# Antibody Fv designs against a bacterial helix-turn-helix XRE domain protein

Target sequence: MSGIRSPKELGEALRQKRKAKGLTQTAAGKPVNLVQSKISQIENGTLAIELSTLFRLLAALDLELVVQPRQKHEIKGDEW

Starting Fv, with heavy (HC) and light (LC) chains each numbered sequentially: VH: QITLKESGPTLVKPTQTLTLTCTVSGFSLTDYDVHWIRQPPGKALEWLGVIDDDGDTDYNAAFMSRLTITKDNSKNQVVLTMNNMDPVDTATYYCARTTDDSQTLRYWGQGTLVTVSS VL: DIQMTQSPSSLSASVGDRVTITCKASQDIIDILAWYQQKPGKAPKLLIYDASTRETGVPDRFSGSGYGTDFTFTISSLQPEDIATYFCQQYYSYRHTFGQGTKLEIK

Here is the predicted structure of the unmutated complex.
Amino acid sequence: MSGIRSPKELGEALRQKRKAKGLTQTAAGKPVNLVQSKISQIENGTLAIELSTLFRLLAALDLELVVQPRQKHEIKGDEW
Amino acid sequence: QITLKESGPTLVKPTQTLTLTCTVSGFSLTDYDVHWIRQPPGKALEWLGVIDDDGDTDYNAAFMSRLTITKDNSKNQVVLTMNNMDPVDTATYYCARTTDDSQTLRYWGQGTLVTVSS
Amino acid sequence: DIQMTQSPSSLSASVGDRVTITCKASQDIIDILAWYQQKPGKAPKLLIYDASTRETGVPDRFSGSGYGTDFTFTISSLQPEDIATYFCQQYYSYRHTFGQGTKLEIK
């Protein structure tokens, strides 16, 4: 599938995973020492956070990052 | 000033559909979750459901089949619809909003008593 | 869903007494628990959140403690105006749940 290309898209993916786990923003933030308002800002894509904080939050939500080539919208190029 | 106020019928006959409106002021429904809670006379609070800032809903499993929460952000209204009312559904119905800092329910409406009887 | 079991269901005490109410969660909720006071005919009022943090304007005779599954609410010196029903509530889960309530009366 297409990758995440912005903080807003990442925030939405985190929000969806948190909701799938049935957690409030308060509950998601406790293991990583983030208050509810910071989780809200991250989920909305409006907070700049350190990479170490992001990885702790990903781990707490049972998520990992995969770095992959950016996919283009293209017609199959092996046809002449 | 943040306020919430429940409005709707105070008497409903068995099998009818209840529609209650929570009118909010002092905040935007695009920024905060609103919850519905009820309390049968002399009994405990029962959480009914929530509509979040994005418009997603979740409901108490015991009421899920007959409960719908919707909102109109431009009218500052959150609407509870509960089908097939029964006398055991007689209760005071509240809407409530969470805090800025946590998801506790700091702001409550005054409540509206709905009686279900013939 | 997370069950909240509150005890006792009712309590009588004298002015000046120390009052203790307990709440037990069916699973670990960390400290993500609130206490509410409800007077007859009124909506509940938030007193304590995050198990032990007092809401602004709440007298310091009200306190809370606990972590995990076992939580305690205390009134250090009961006052006549404290006649109410008290509820705990978890907000760890998106689907909130309340305790059954404790009706507090003055002897």
């Amino acid at each position: 599938m297409s990758g995440i290309r912005s903080p807003k898209e990442l925030g939405e993916a985190l929000r969806q995973k948190r909701k799938a786990k049935g957690l409030t923003q308060t509950a998601a933030g406790k293991p990583v020492n983030l208050v509810q308002s910071k989780i809200s800002q991250i989920e909305n894509g409006t907070l700049a956070i350190e990479l170490s904080t992001l990885f702790r939050l990903l781990a707490a939500l049972d998520l990992e990052l995969v770095v992959q080539p950016r996919q283009k919208h293209e017609i199959k190029g092996d046809e002449w | 000033q943040i306020t919430l106020k429940e409005s709707g019928p105070t008497l409903v006959k068995p099998t009818q559909t209840l529609t209650l409106t929570c009118t909010v002021s002092g905040f935007s429904l695009t920024d905060y979750d609103v919850h519905w809670i009820r309390q049968p006379p002399g009994k405990a609070l029962e959480w009914l459901g929530v509509i979040d800032d994005d418009g997603d809903t979740d409901y108490n499993a015991a009421f899920m089949s007959r409960l719908t929460i919707t909102k109109d952000n431009s009218k500052n209204q959150v609407v509870l619809t509960m089908n097939n009312m029964d006398p055991v559904d007689t209760a005071t119905y509240y809407c409530a909003r969470t805090t800025d800092d946590s998801q506790t329910l700091r702001y409550w409406g005054q409540g509206t008593l709905v009686t279900v009887s013939s | 869903d997370i069950q909240m079991t509150q005890s006792p269901s009712s309590l009588s005490a004298s002015v000046g007494d120390r009052v203790t109410i307990t709440c037990k969660a069916s699973q670990d909720i960390i400290d993500i628990l609130a206490w509410y006071q409800q007077k007859p005919g009124k909506a509940p009022k938030l007193l304590i959140y995050d198990a032990s943090t007092r809401e602004t304007g709440v007298p310091d005779r009200f306190s809370g403690s606990g972590y995990g599954t076992d939580f305690t609410f205390t009134i250090s010196s009961l006052q006549p105006e404290d006649i109410a029903t008290y509820f705990c509530q978890q907000y760890y889960s998106y689907r909130h749940t309340f305790g059954q309530g404790t009706k507090l009366e003055i002897k």

Every structure and effect here is computed rather than measured, with effects resting on how a prediction rates the interface.

## Asparagine in place of HC Gln103

Asparagine at HC position 103, in CDR-H3, is expected to leave affinity about the same. Both amides hydrogen-bond to the backbone of target Gln25 and Thr26. The shorter one trades packing against target Gln25 and Gln36 for packing and further hydrogen bonding with Thr26, apparently an even exchange. The starting design remains the current lead.

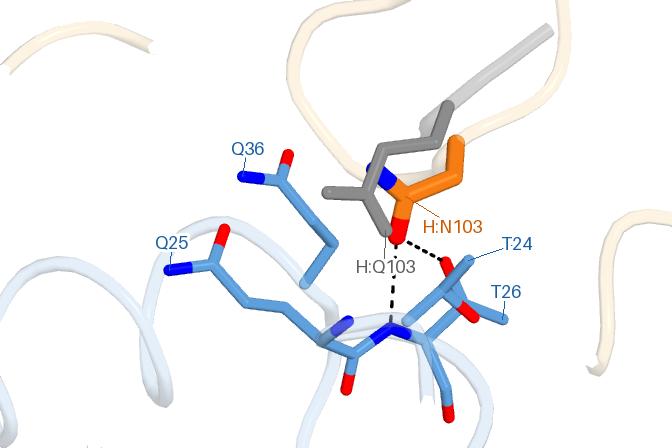
Asparagine (orange) in place of HC Gln103 (gray), with target Thr24, Gln25, Thr26 and Gln36 (blue). In every panel, a dashed line is a polar contact in that particular model; a bond that most other predictions lack is treated as absent in the text.

## Tyrosine in place of LC Asp50

Tyrosine at LC position 50, in CDR-L2, is expected to reduce affinity. A salt bridge to target Lys30 gives way to packing against Thr26 and Lys30. The ring may crowd its neighbours, since LC Tyr91 no longer rests on target Thr26, nor HC Gln103 on target Thr24. Aspartate stays.

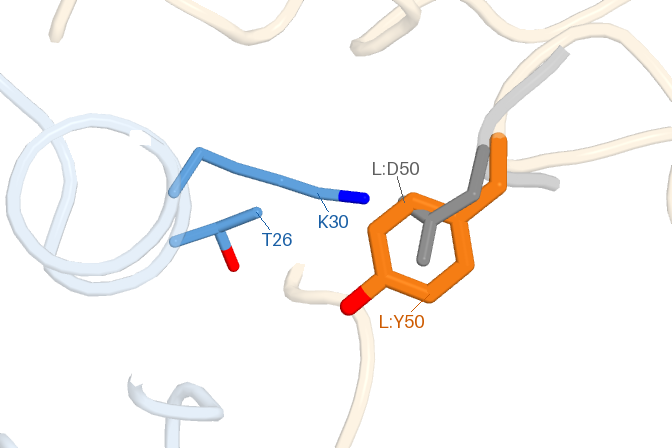
Tyrosine in place of LC Asp50, with target Thr26 and Lys30.

## Arginine in place of LC Tyr94

In CDR-L3, arginine at LC position 94 is expected to enhance affinity. It keeps the backbone hydrogen bond to target Gly22 and adds packing against Lys19, Gly22 and Leu23. That fit seems to outweigh the nearby like charges of target Arg18 and Lys19. HC Asp54 also no longer sits near the similarly charged target Glu12. This design becomes the current lead.

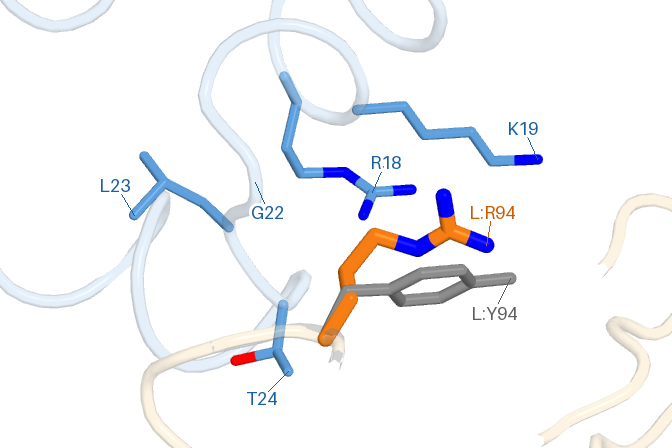
Arginine in place of LC Tyr94, with target Arg18, Lys19, Gly22, Leu23 and Thr24.

## Tryptophan in place of LC Asp50

Reduced affinity is expected with tryptophan at LC position 50. The salt bridge to target Lys30 disappears, and the indole only grazes Thr26 and Lys30. HC Gln103 also loses contacts with target Thr24 and Gln25, again suggesting that bulk here disturbs CDR-H3. The current lead stands.

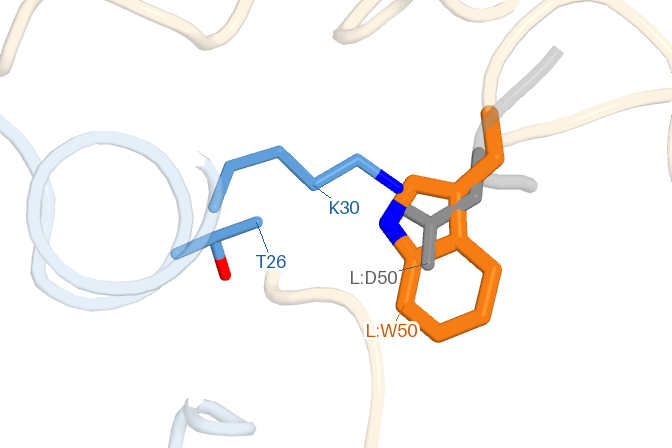
Tryptophan in place of LC Asp50, with target Thr26 and Lys30.

## Glutamate in place of HC Asp56, tyrosine in place of LC Arg94

Together, glutamate at HC position 56 and tyrosine at LC position 94 are expected to reduce affinity greatly. The glutamate, in CDR-H2, preserves the salt bridge to target Lys19, but HC Asp54 loses its own. Tyrosine lies against target Thr24 and gives up arginine's packing on Lys19, Gly22 and Leu23. The reversal probably explains some of the drop, while glutamate's share is not isolated. Neither is kept.

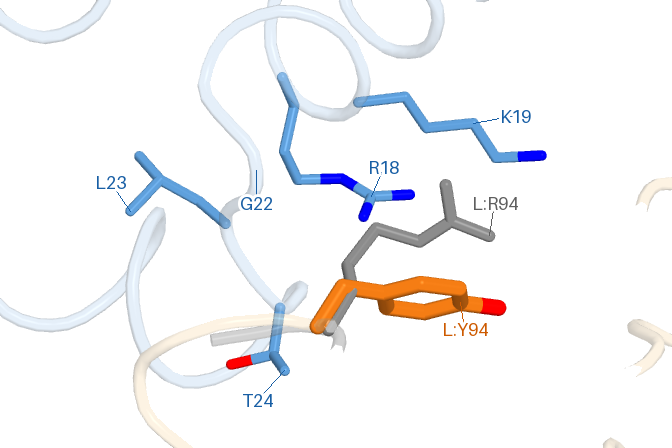
Tyrosine in place of LC Arg94, with target Arg18, Lys19, Gly22, Leu23 and Thr24.

## Tyrosine in place of LC Ile32

Tyrosine at LC position 32, in CDR-L1, is expected to reduce affinity sharply. Isoleucine nestles against target Thr26, Ala27 and Lys30, whereas the tyrosine design cannot be placed reliably on the target. The ring may be too large, though there are no dependable contacts to confirm this. Isoleucine stays.

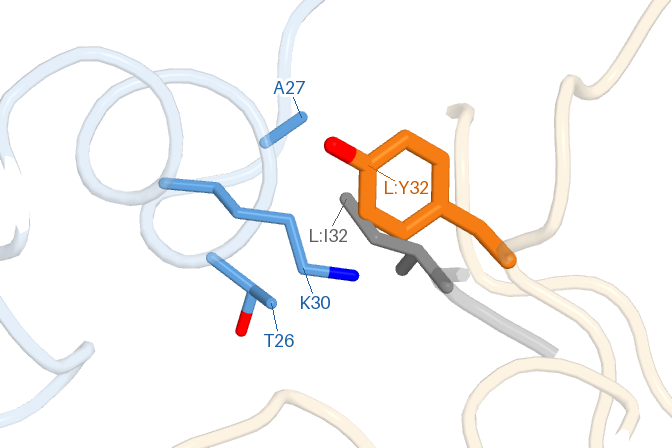
Tyrosine in place of LC Ile32, with target Thr26, Ala27 and Lys30.

## Lysine in place of LC Asp31

With lysine at LC position 31, also in CDR-L1, predicted affinity falls. Aspartate forms a salt bridge with target Lys30, which the new side chain scarcely meets. Replacing an attraction with a like charge is the probable cost, and the substitution is dropped.

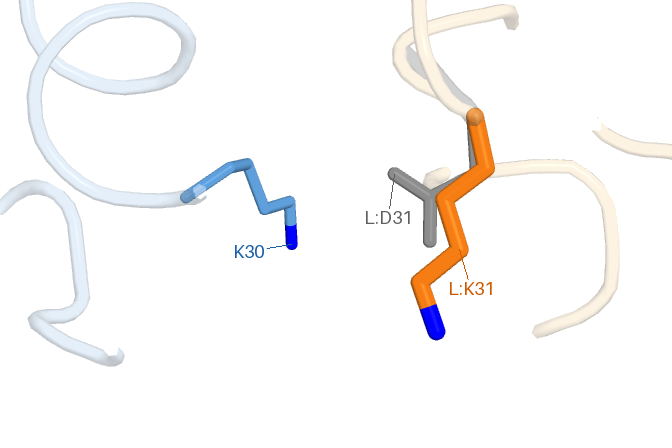
Lysine in place of LC Asp31, with target Lys30.

## Serine in place of HC Asp52, proline in place of LC Tyr91

Combining serine at HC position 52 with proline at LC position 91 is expected to reduce affinity. In CDR-H2, serine forfeits the salt bridge to target Lys19 and finds no lasting contact. In CDR-L3, proline keeps the backbone hydrogen bond to target Thr24 but loses the packing against Thr26. HC Gln103's contacts also shift from target Thr24 and Gln25 toward Thr26. Either substitution could be responsible, and neither is kept.

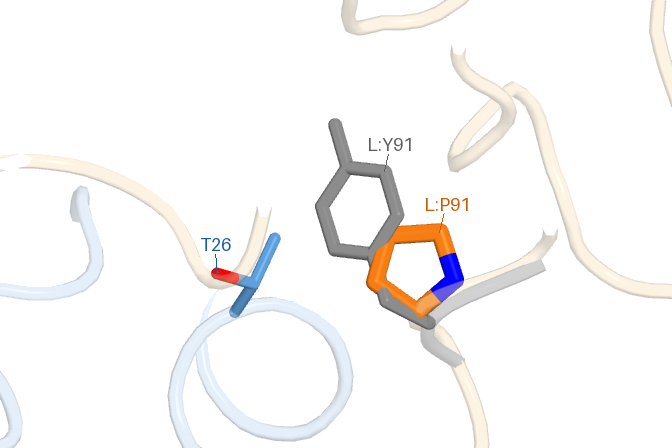
Proline in place of LC Tyr91, with target Thr26.

## Glutamate in place of HC Asp100

Little change in affinity is expected from glutamate at HC position 100, in CDR-H3. Both acids merely brush target Gln36 and Ser37, so the extra length seems to offer nothing in this setting. The current lead is unchanged.

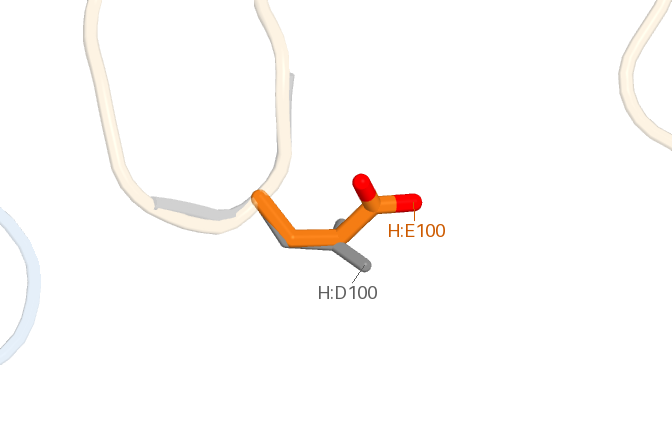
Glutamate in place of HC Asp100, with no target residue near enough to draw.

## Leucine in place of LC Tyr91

Leucine at LC position 91 is expected to reduce affinity. The backbone hydrogen bond to target Thr24 survives, but packing against Thr26 is lost, as is HC Gln103's hydrogen bond to target Thr24. A branched aliphatic side chain apparently cannot reproduce tyrosine's fit, and tyrosine stays.

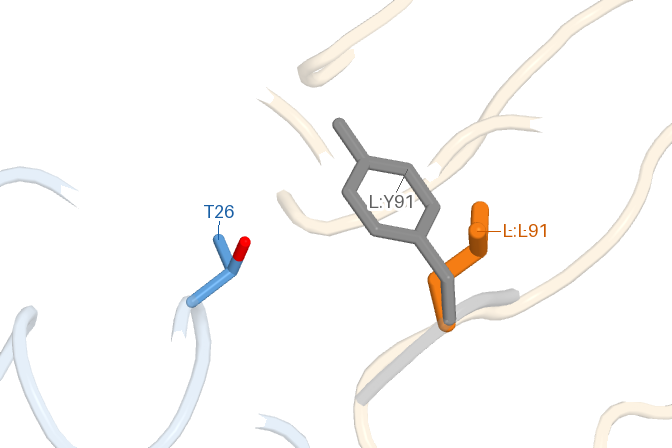
Leucine in place of LC Tyr91, with target Thr26.

## Tyrosine in place of LC Asp31

A large reduction in affinity is expected from tyrosine at LC position 31. The ring lies against target Lys30, where aspartate makes a salt bridge. Aromatic packing seems a poor replacement for charge pairing here, and the design is set aside.

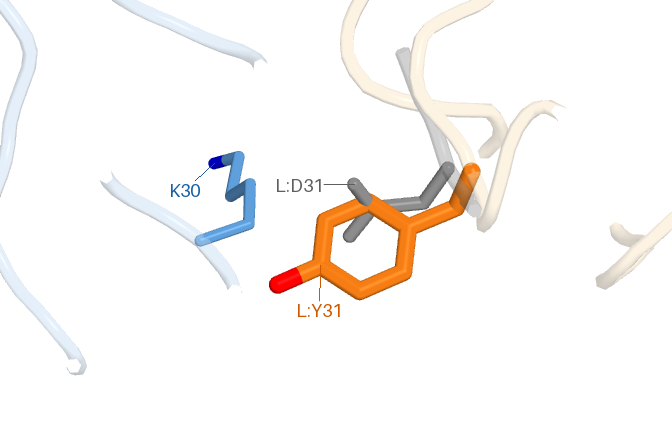
Tyrosine in place of LC Asp31, with target Lys30.

## Leucine in place of LC Asp31

Leucine at LC position 31 is expected to reduce affinity. It touches target Lys30 without a salt bridge. LC Ile30 gains packing against target Pro31, while HC Gln103 loses its hydrogen bond to target Thr24. Basic, aromatic and aliphatic replacements all fare worse, suggesting that the negative charge matters. Aspartate stays.

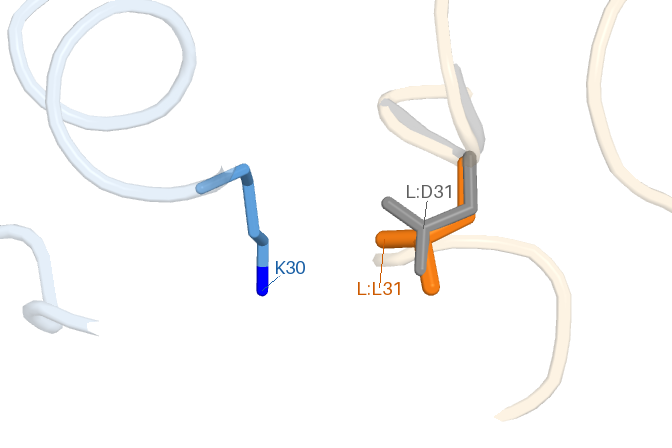
Leucine in place of LC Asp31, with target Lys30.

## Tryptophan in place of LC Tyr91

Predicted affinity drops with tryptophan at LC position 91. It retains tyrosine's contacts, adding packing against target Thr24 and a hydrogen bond to Thr26, so the contacts do not explain the result. The current lead keeps tyrosine.

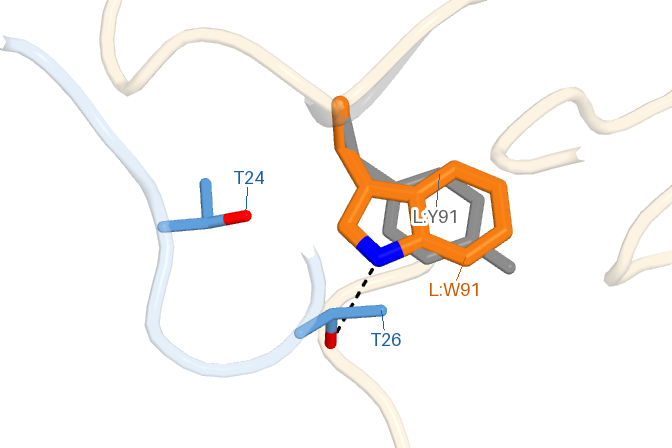
Tryptophan in place of LC Tyr91, with target Thr24 and Thr26.

## Leucine in place of HC Asp101

In CDR-H3, leucine at HC position 101 is expected to reduce affinity. Both side chains only skim target Gln36, so the cost may be indirect: HC Gln103 loses its hydrogen bond to target Thr24, and HC Asp54 comes near the like charge of target Glu12. Aspartate is retained.

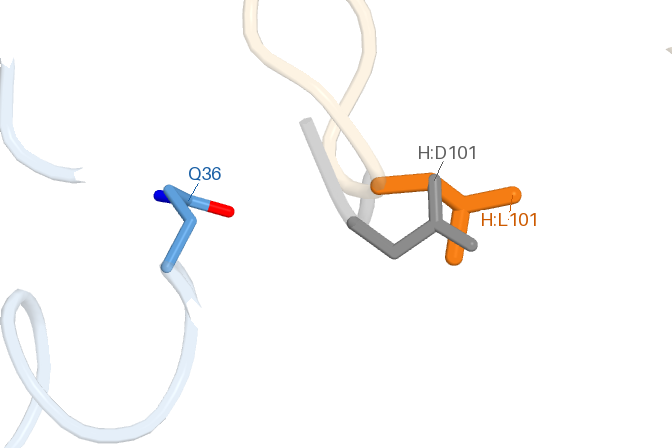
Leucine in place of HC Asp101, with target Gln36.

## Asparagine in place of HC Gln103, alongside LC Arg94

Asparagine at HC position 103, now with LC Arg94 present, is expected to enhance affinity. It gives up glutamine's hydrogen bond to target Thr24 and packing against Gln25 and Gln36, but gains packing and a backbone hydrogen bond with Thr26. HC Asp101 also gains a hydrogen bond with target Gln36, backbone to backbone. The shorter side chain may let the loop settle closer in this background, although it makes little difference in the starting design. This design becomes the current lead.

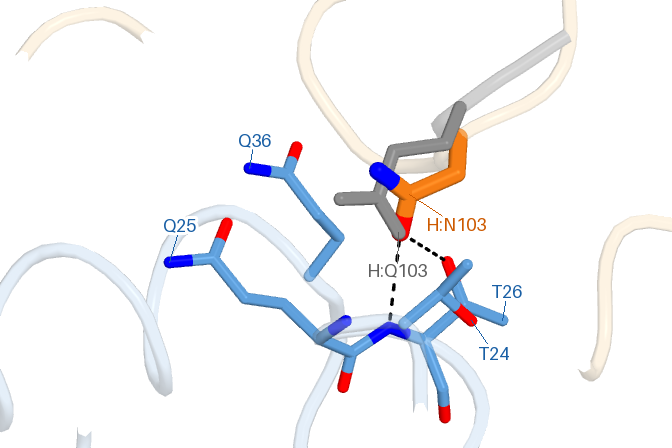
Asparagine in place of HC Gln103, with target Thr24, Gln25, Thr26 and Gln36.

## Proline in place of LC Asp50

Affinity is expected to hold roughly steady with proline at LC position 50. The salt bridge to target Lys30 fades to a marginal contact, and HC Asn103 stops packing against target Thr26. That bridge therefore looks dispensable, at least here, and the aromatic substitutions may have suffered mainly from their size. The current lead keeps aspartate.

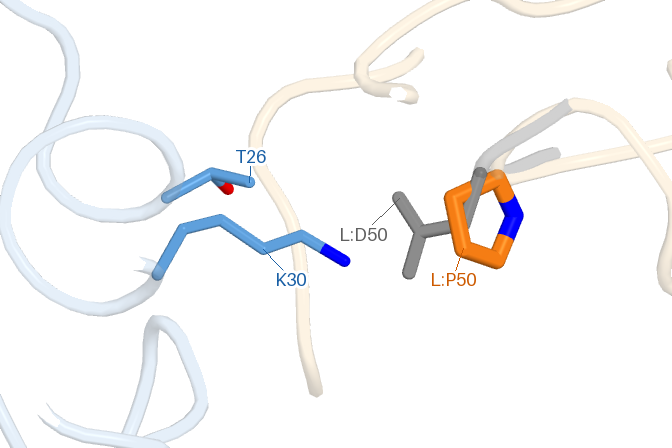
Proline in place of LC Asp50, with target Thr26 and Lys30.

## Glycine in place of HC Thr99, glutamate in place of HC Asp100

Glycine at HC position 99 and glutamate at HC position 100 are together expected to enhance affinity. Before and after, position 99 only grazes target Gln36, and position 100 Gln36 and Ser37, so direct contacts offer no explanation. Glycine may let CDR-H3 adopt a better shape, but it is not tested alone, and glutamate's neutral result comes from an earlier lead. Both are carried forward.

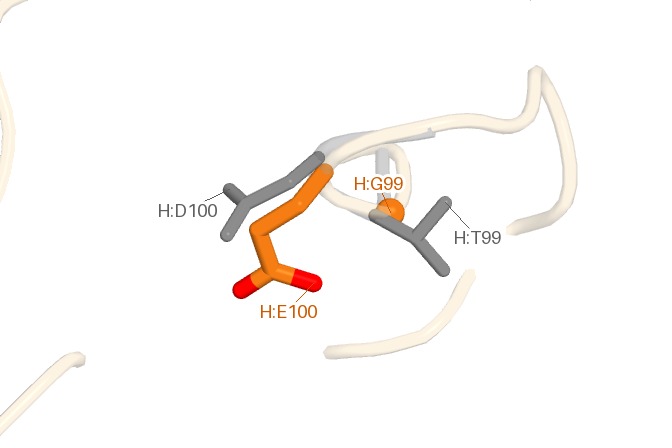
Glycine in place of HC Thr99 and glutamate in place of HC Asp100, with no target residue near enough to draw.

## The final design and what the predictions favor

The best design carries HC Gly99, Glu100 and Asn103 with LC Arg94. Its interface is modelled with confidence, and its predicted affinity is far above that of the starting design.

Final Fv: VH: QITLKESGPTLVKPTQTLTLTCTVSGFSLTDYDVHWIRQPPGKALEWLGVIDDDGDTDYNAAFMSRLTITKDNSKNQVVLTMNNMDPVDTATYYCARTGEDSNTLRYWGQGTLVTVSS VL: DIQMTQSPSSLSASVGDRVTITCKASQDIIDILAWYQQKPGKAPKLLIYDASTRETGVPDRFSGSGYGTDFTFTISSLQPEDIATYFCQQYYSRRHTFGQGTKLEIK

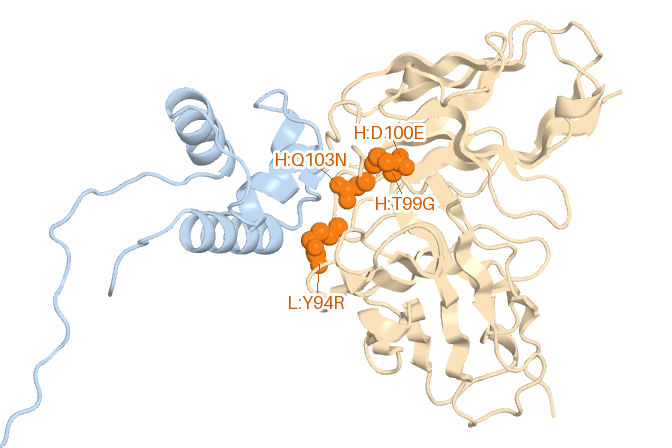
The final complex, with the target pale blue, the binder pale orange and side chains that differ from the start as orange spheres.

The predictions favor acids facing the target's basic residues: HC Asp52, Asp54 and Asp56 around target Lys19, with HC Asp54 also reaching target Arg15, and LC Asp31 at target Lys30. The evidence is clearest for LC Asp31, since the CDR-H2 acids are changed only in paired substitutions.

Along target Gly22 to Ala27, they favor backbone hydrogen bonding from LC positions 91, 92 and 94, supported by closely fitted side chains: isoleucine at LC 32, tyrosine at LC 91 and a long arginine at LC 94. With that arginine present, they prefer a short amide at HC 103 against target Thr26, and the glycine and glutamate pair at HC 99 and 100. They also favor keeping HC Asp101, which in the final design meets target Val35, Gln36 and Ser37.

They disfavor aromatic rings at LC 31, 32 and 50, leucine or tryptophan at LC 91, leucine at HC 101, and losing the negative charge at LC 31.